The surface covered on this target, kynurenine 3-monooxygenase from an uncultured bacterium, is a largely hydrophobic patch of helices bordered by loops and polar side chains. A 68-residue minibinder lies across it, mainly through its second helix. All structures and outcomes here are computed, and no statement about binding has been tested by experiment.

Target sequence: MNLLNNKKVTIIGGGPVGLTMAKLLQQIDIDVTVYERDKDRQARIFGGTLDLHKTSGQEAMKKAGLLKAYYDLALPMGVNIADEKGNILSVQNVTPENRFDNPEINRNDLRAILLNSLENDTVIWDRKLVMLEPDKEKWTLTFEDKPSETADLVIIDSACASLP

Starting binder: MVVVMTEDGLVLFLDPSTEDFEEQIEEVREALEPFGVDDPVREAILVVMKMAADESPGEYDPEERRRS

Along the binder's second helix, Ala44, Ile45 and Val48 cover target Val17, Thr20, Met21 and Leu24. Binder Met51 sits between target Pro16 and Leu52, binder Asp54 hydrogen-bonds to the target loop around Ser56, and binder Glu55 pairs with target Arg107. Each mutant is made from and compared with the reference, the best design so far, initially this one. Edits always name binder residues.

V3Y/F13W/I45T leaves computed binding about the same. The new aromatics on the binder's two strands find little to hold: Tyr3 has no steady partner and Trp13 only grazes target Leu132. On the second helix, Thr45 loses most of isoleucine's contact with target Met21, which binder Ala44 picks up.

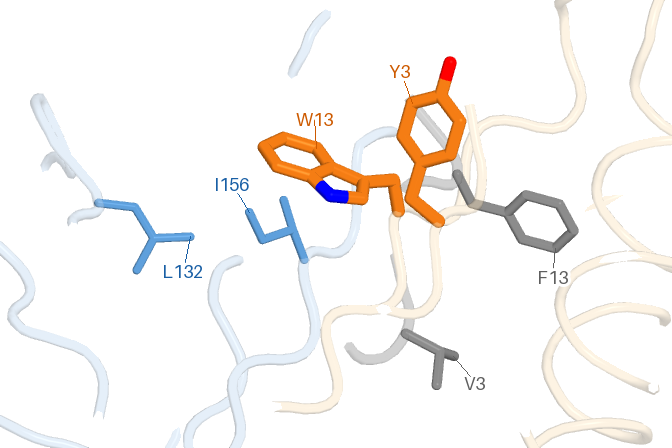
V3Y and F13W near target Leu132 and Ile156, with the old binder overlaid on the new pose, old side chains gray, new ones orange and target residues blue. Each close-up shows one of several predicted models, with close polar atoms joined by dashes; some don't hold up in repeat predictions, and the text doesn't count them.

F35N/V41I/V48A scores level with the reference. In a binder loop, Asn35 gives up the ring's contacts with target Leu3 and Leu4. On the second helix, Ile41 reaches target Leu25 and Ile30, while the smaller Ala48 lets go of target Val17. Gains and losses may cancel.

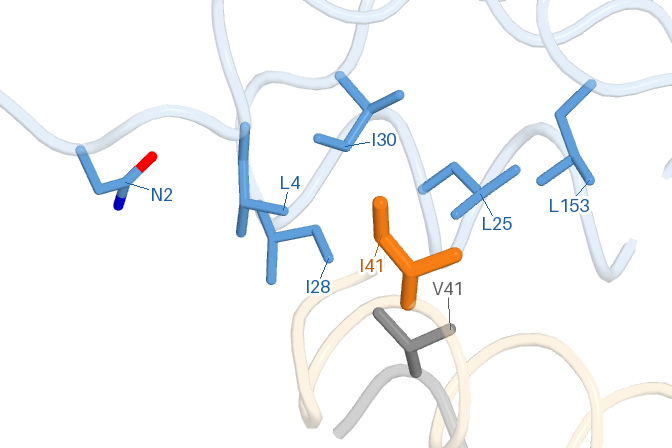
V41I among target Leu4, Leu25, Ile28 and Ile30.

L14Q/F35Y is predicted to be tolerated, without a gain. Binder Tyr35 stays against target Leu3 but leaves Leu4, and on the second strand Gln14 loses only a faint contact with target Ser158.

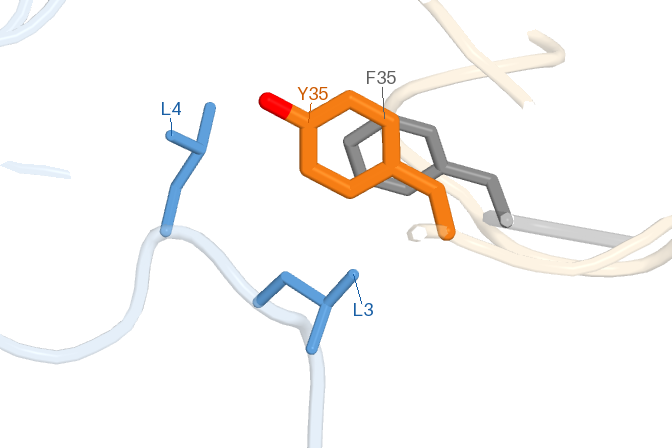
F35Y beside target Leu3 and Leu4.

With V3I/L12V, predicted binding is essentially unchanged. Both are conservative strand edits at the fringe of the interface: binder Ile3 still skims target Val154, and binder Val12 drops a marginal contact with target Ile156.

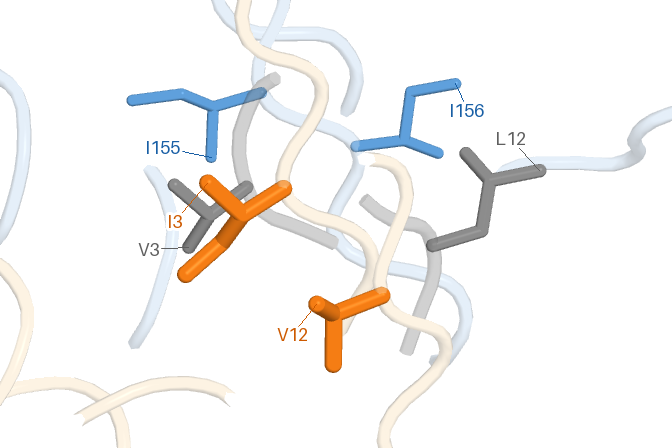
V3I and L12V near target Ile155 and Ile156.

V4I/L12I/P40M makes no real difference to computed binding. The new strand isoleucines lose weak contacts with target Leu153, Val154 and Ile156. On the second helix, Met40 rests against target Ile28 as proline did, so its extra length finds no new partner.

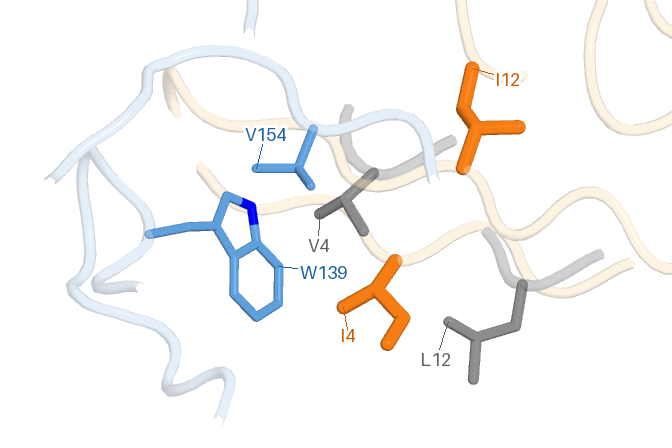
V4I and L12I near target Trp139 and Val154, with the old binder overlaid on the new pose.

F13H/A44W scores alongside the reference. Binder Trp44 keeps alanine's contact with target Leu24 and extends to Ile28 and Lys63, while binder His13 stays out of contact. The pose shifts, giving binder Glu7 a salt bridge to target Lys7 but costing contacts with target Asn2 and Leu3, which may offset the added packing.

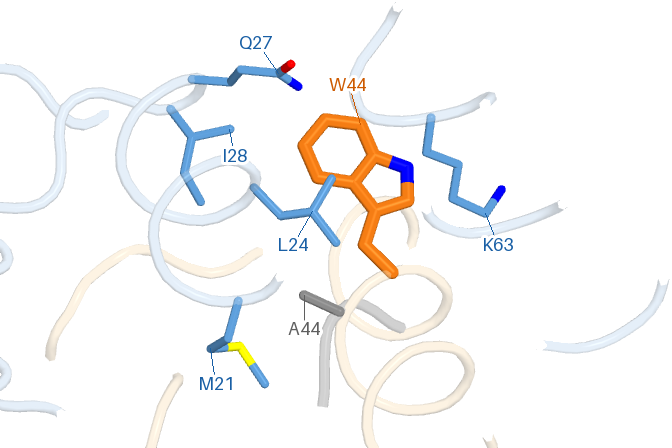
A44W among target Leu24, Gln27, Ile28 and Lys63.

T6L/E7P is a better predicted binder and becomes the reference. At the end of the first strand, Leu6 settles against target Leu153, which threonine only brushed, and gains a backbone hydrogen bond to target Trp139. Binder Pro7 lightly meets the target's 136–139 loop. The pose shifts, bringing binder Met5 onto target Ile156, and binder Glu55 no longer pairs with target Arg107. Leucine plausibly suits its hydrophobic neighbour and proline may stiffen the turn, but their effects cannot be separated.

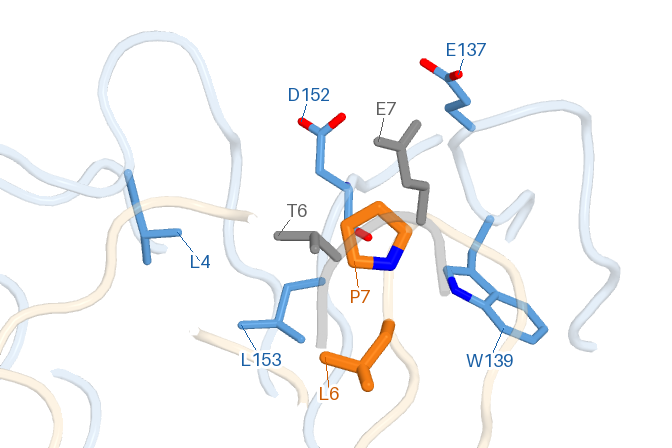
T6L and E7P near target Glu137, Trp139, Asp152 and Leu153.

Computed binding holds steady with V4F/K50S/E55T. In a shifted pose, binder Phe4 gains target Ile155, and Ser50 on the second helix keeps lysine's contact with target Ser56. Binder Thr55 trades a hydrogen bond to the backbone of target Val17 for contact with Pro16 and Leu50, and removes a negative charge near target Asp157.

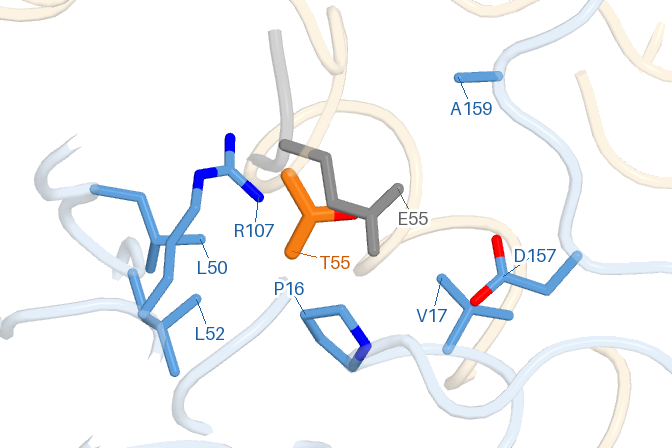
E55T among target Pro16, Val17, Leu50, Arg107 and Asp157.

M51F/E59K/S68P is an equally good predicted binder. Binder Phe51 retains methionine's partners and adds target Val17 and Ala60, so this site appears to accept a hydrophobic ring. Binder loop positions 59 and 68 make no lasting contact before or after.

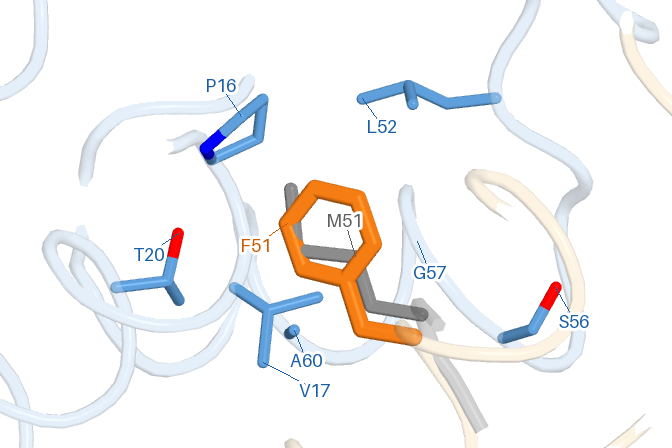
M51F among target Pro16, Val17, Thr20, Leu52 and Ala60.

Predicted binding is weaker for M49F/D54S. Binder Asp54 hydrogen-bonds to target Ser56 and the backbone of His53 and Gly57, an arrangement well suited to a carboxylate. The shorter, neutral serine loses these bonds. That is the likely cause, although Phe49, on the same helix, also loses light contacts with target Met21 and Ile155.

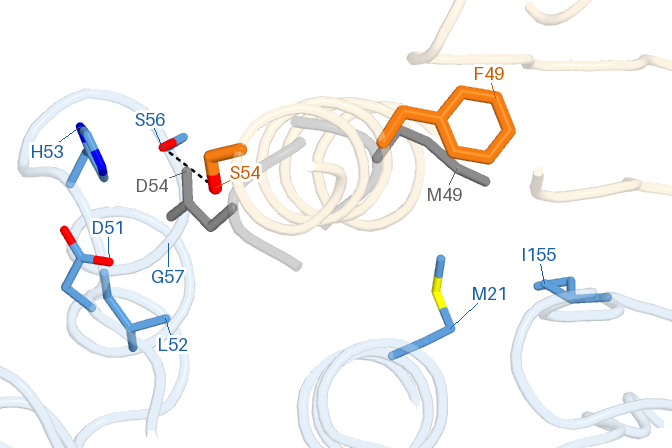
D54S and M49F with target Met21, His53, Ser56, Gly57 and Ile155.

G9M/F35I/V47M scores below the reference. On the second helix, Met47 exchanges target Lys63 for Leu24. Met9 on the second strand reaches target Pro134, and binder Ile35 meets target Leu3. Binder Met5 loses target Ile156, but other contacts form, so the result has no clear explanation.

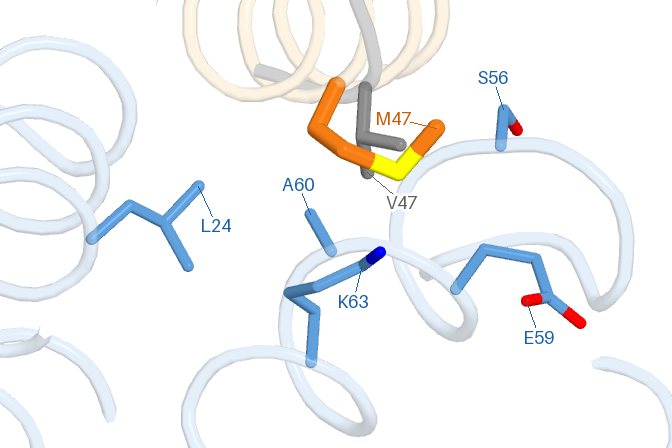
V47M among target Leu24, Glu59, Ala60 and Lys63.

With V2I/E55D/R65K, computed binding goes up, and these edits are carried forward. Binder Asp55 leaves target Val17 for Pro16 and Leu50 and restores the salt bridge to target Arg107, though target Asp157 remains close. Ile2 on the first strand and Lys65 in the binder's tail make only glancing contacts. The earlier Thr55 mutant had similar packing without the charge or a gain, which suggests, without isolating it, that the salt bridge helps.

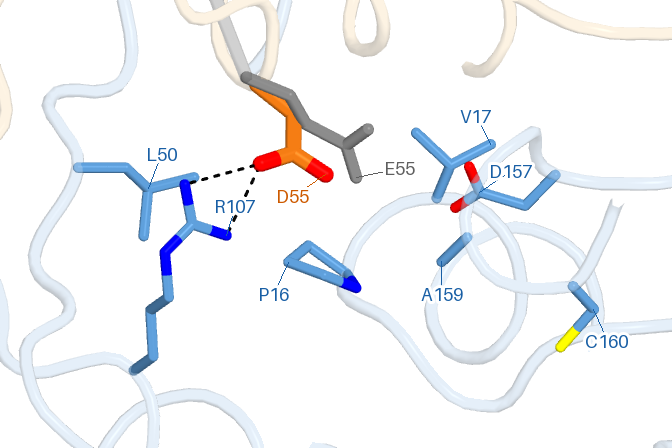
E55D among target Pro16, Val17, Leu50, Arg107 and Asp157.

M51R/E64K is predicted to be damaging. Binder Arg51 keeps target Gly57 but loses Pro16, Thr20 and Leu52, and neighbouring helix contacts loosen. A charged group probably fits poorly where methionine and phenylalanine both sit well. In the binder's tail, Lys64 replaces an acid near target Asp51 and only grazes target Asn80; it may share the blame.

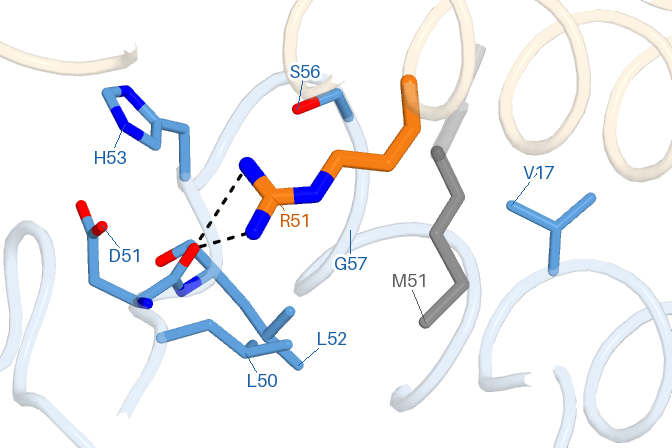
M51R near target Val17, Leu52, Ser56 and Gly57.

V3L/R67Y leaves predicted binding where it was. Binder position 3 now pairs with target Ile156 backbone to backbone, a bond that leucine preserves. In the tail, Tyr67 swaps arginine's fleeting contacts for equally slight ones along target residues 80–84.

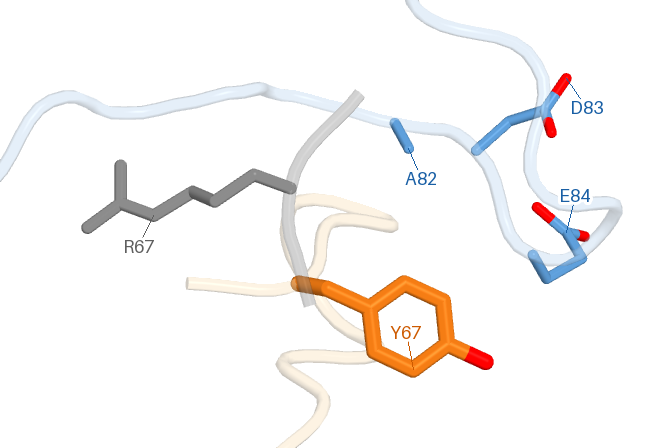
R67Y near target Ala82, Asp83 and Glu84, with the old binder overlaid on the new pose.

V3F/M5V/E64K is a poorer predicted binder. Binder Phe3 adds packing against target Ile156, Ser158 and Leu163, and binder Lys64 has no steady partner. Binder Val5 keeps methionine's packing partners but loses the backbone hydrogen bond to target Trp139, from which binder Val11 also pulls away. A looser hold on that tryptophan may outweigh the new contacts.

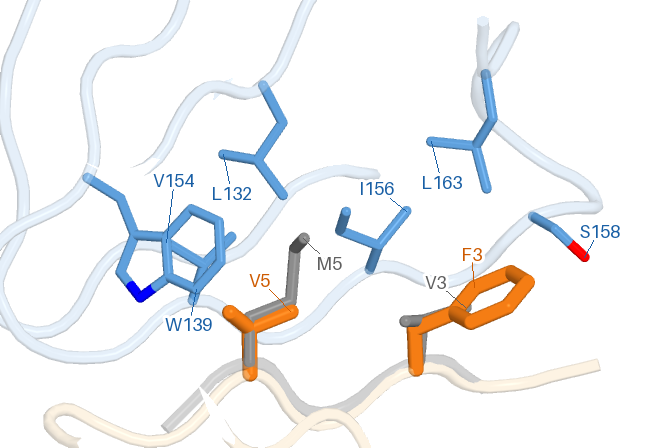
M5V and V3F with target Leu132, Trp139, Val154, Ile156 and Leu163.

Computed binding goes down with V11T/Y60W/E64W. On the second strand, polar Thr11 retains little of valine's contact with target Trp139, again pointing to that ring. In the binder's tail, Trp60 stays unengaged, while Trp64 gains target Asn80 and Ile81. However, every mutant replacing binder Glu64 scores lower, so a cost there cannot be excluded.

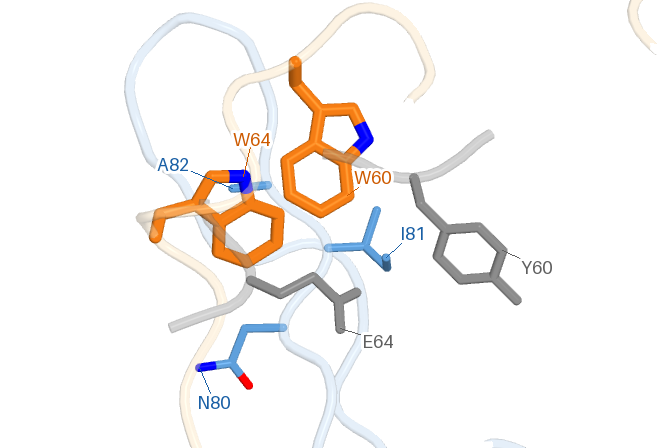
E64W and Y60W with target Asn80, Ile81 and Ala82, the old binder overlaid on the new pose.

M5Y/V41I/V48G scores far above the reference and replaces it. Binder Tyr5 keeps methionine's backbone hydrogen bonds and its contacts with target Leu132, Trp139 and Val154, and adds Ile156. Binder Ile41 holds target Ile30 but releases Ile28. Binder Gly48 gives up most of valine's packing, perhaps letting the helix settle, as binder Ala44 gains target Leu25. A ring filling the hydrophobic site beside target Trp139 is an attractive explanation, but no mutant tests it alone.

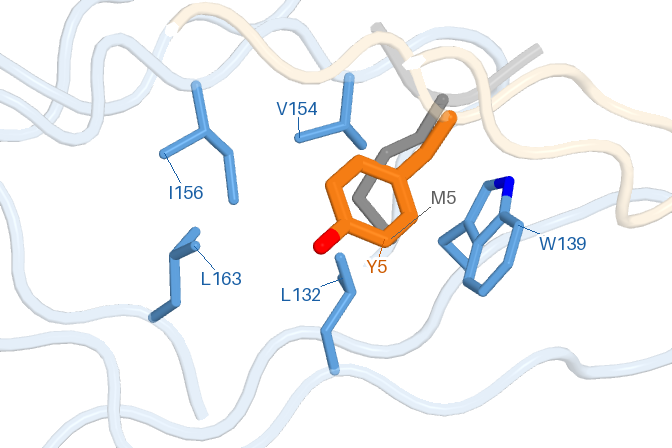
M5Y among target Leu132, Trp139, Val154, Ile156 and Leu163.

This mutant is the best design overall. It carries V2I/M5Y/T6L/E7P/V41I/V48G/E55D/R65K, its interface is modelled with confidence, and its predicted binding is far stronger than that of the start.

Final binder: MIVVYLPDGLVLFLDPSTEDFEEQIEEVREALEPFGVDDPIREAILVGMKMAADDSPGEYDPEEKRRS

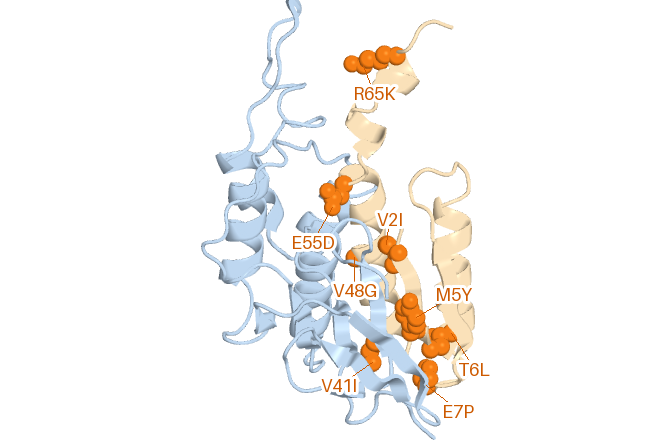
The whole final complex, with the target pale blue, the binder pale orange and side chains that differ from the start as orange spheres.

The predictions favor a binder that holds two regions of this target. In one, the binder's first strand pairs through its backbone with target Val154 and Ile156, while hydrophobic side chains cover target Trp139. The best combination has tyrosine at binder position 5 and valine at 11, with leucine and proline at 6 and 7.

In the other, the second helix presents nonpolar side chains at binder positions 41, 44, 45 and 47, and can do with very little at 48. The predictions favor a large hydrophobic residue at 51, aspartate at 54 for the target's 53–57 segment, and aspartate at 55 facing target Arg107.

The binder changes to avoid, all inferred from combined edits, are arginine at 51, loss of the carboxylate at 54, a small side chain at 5 and a polar one at 11. Replacing binder Glu64 and the combination G9M/F35I/V47M also deserve caution, and mutants with added aromatics in the tail show no predicted benefit.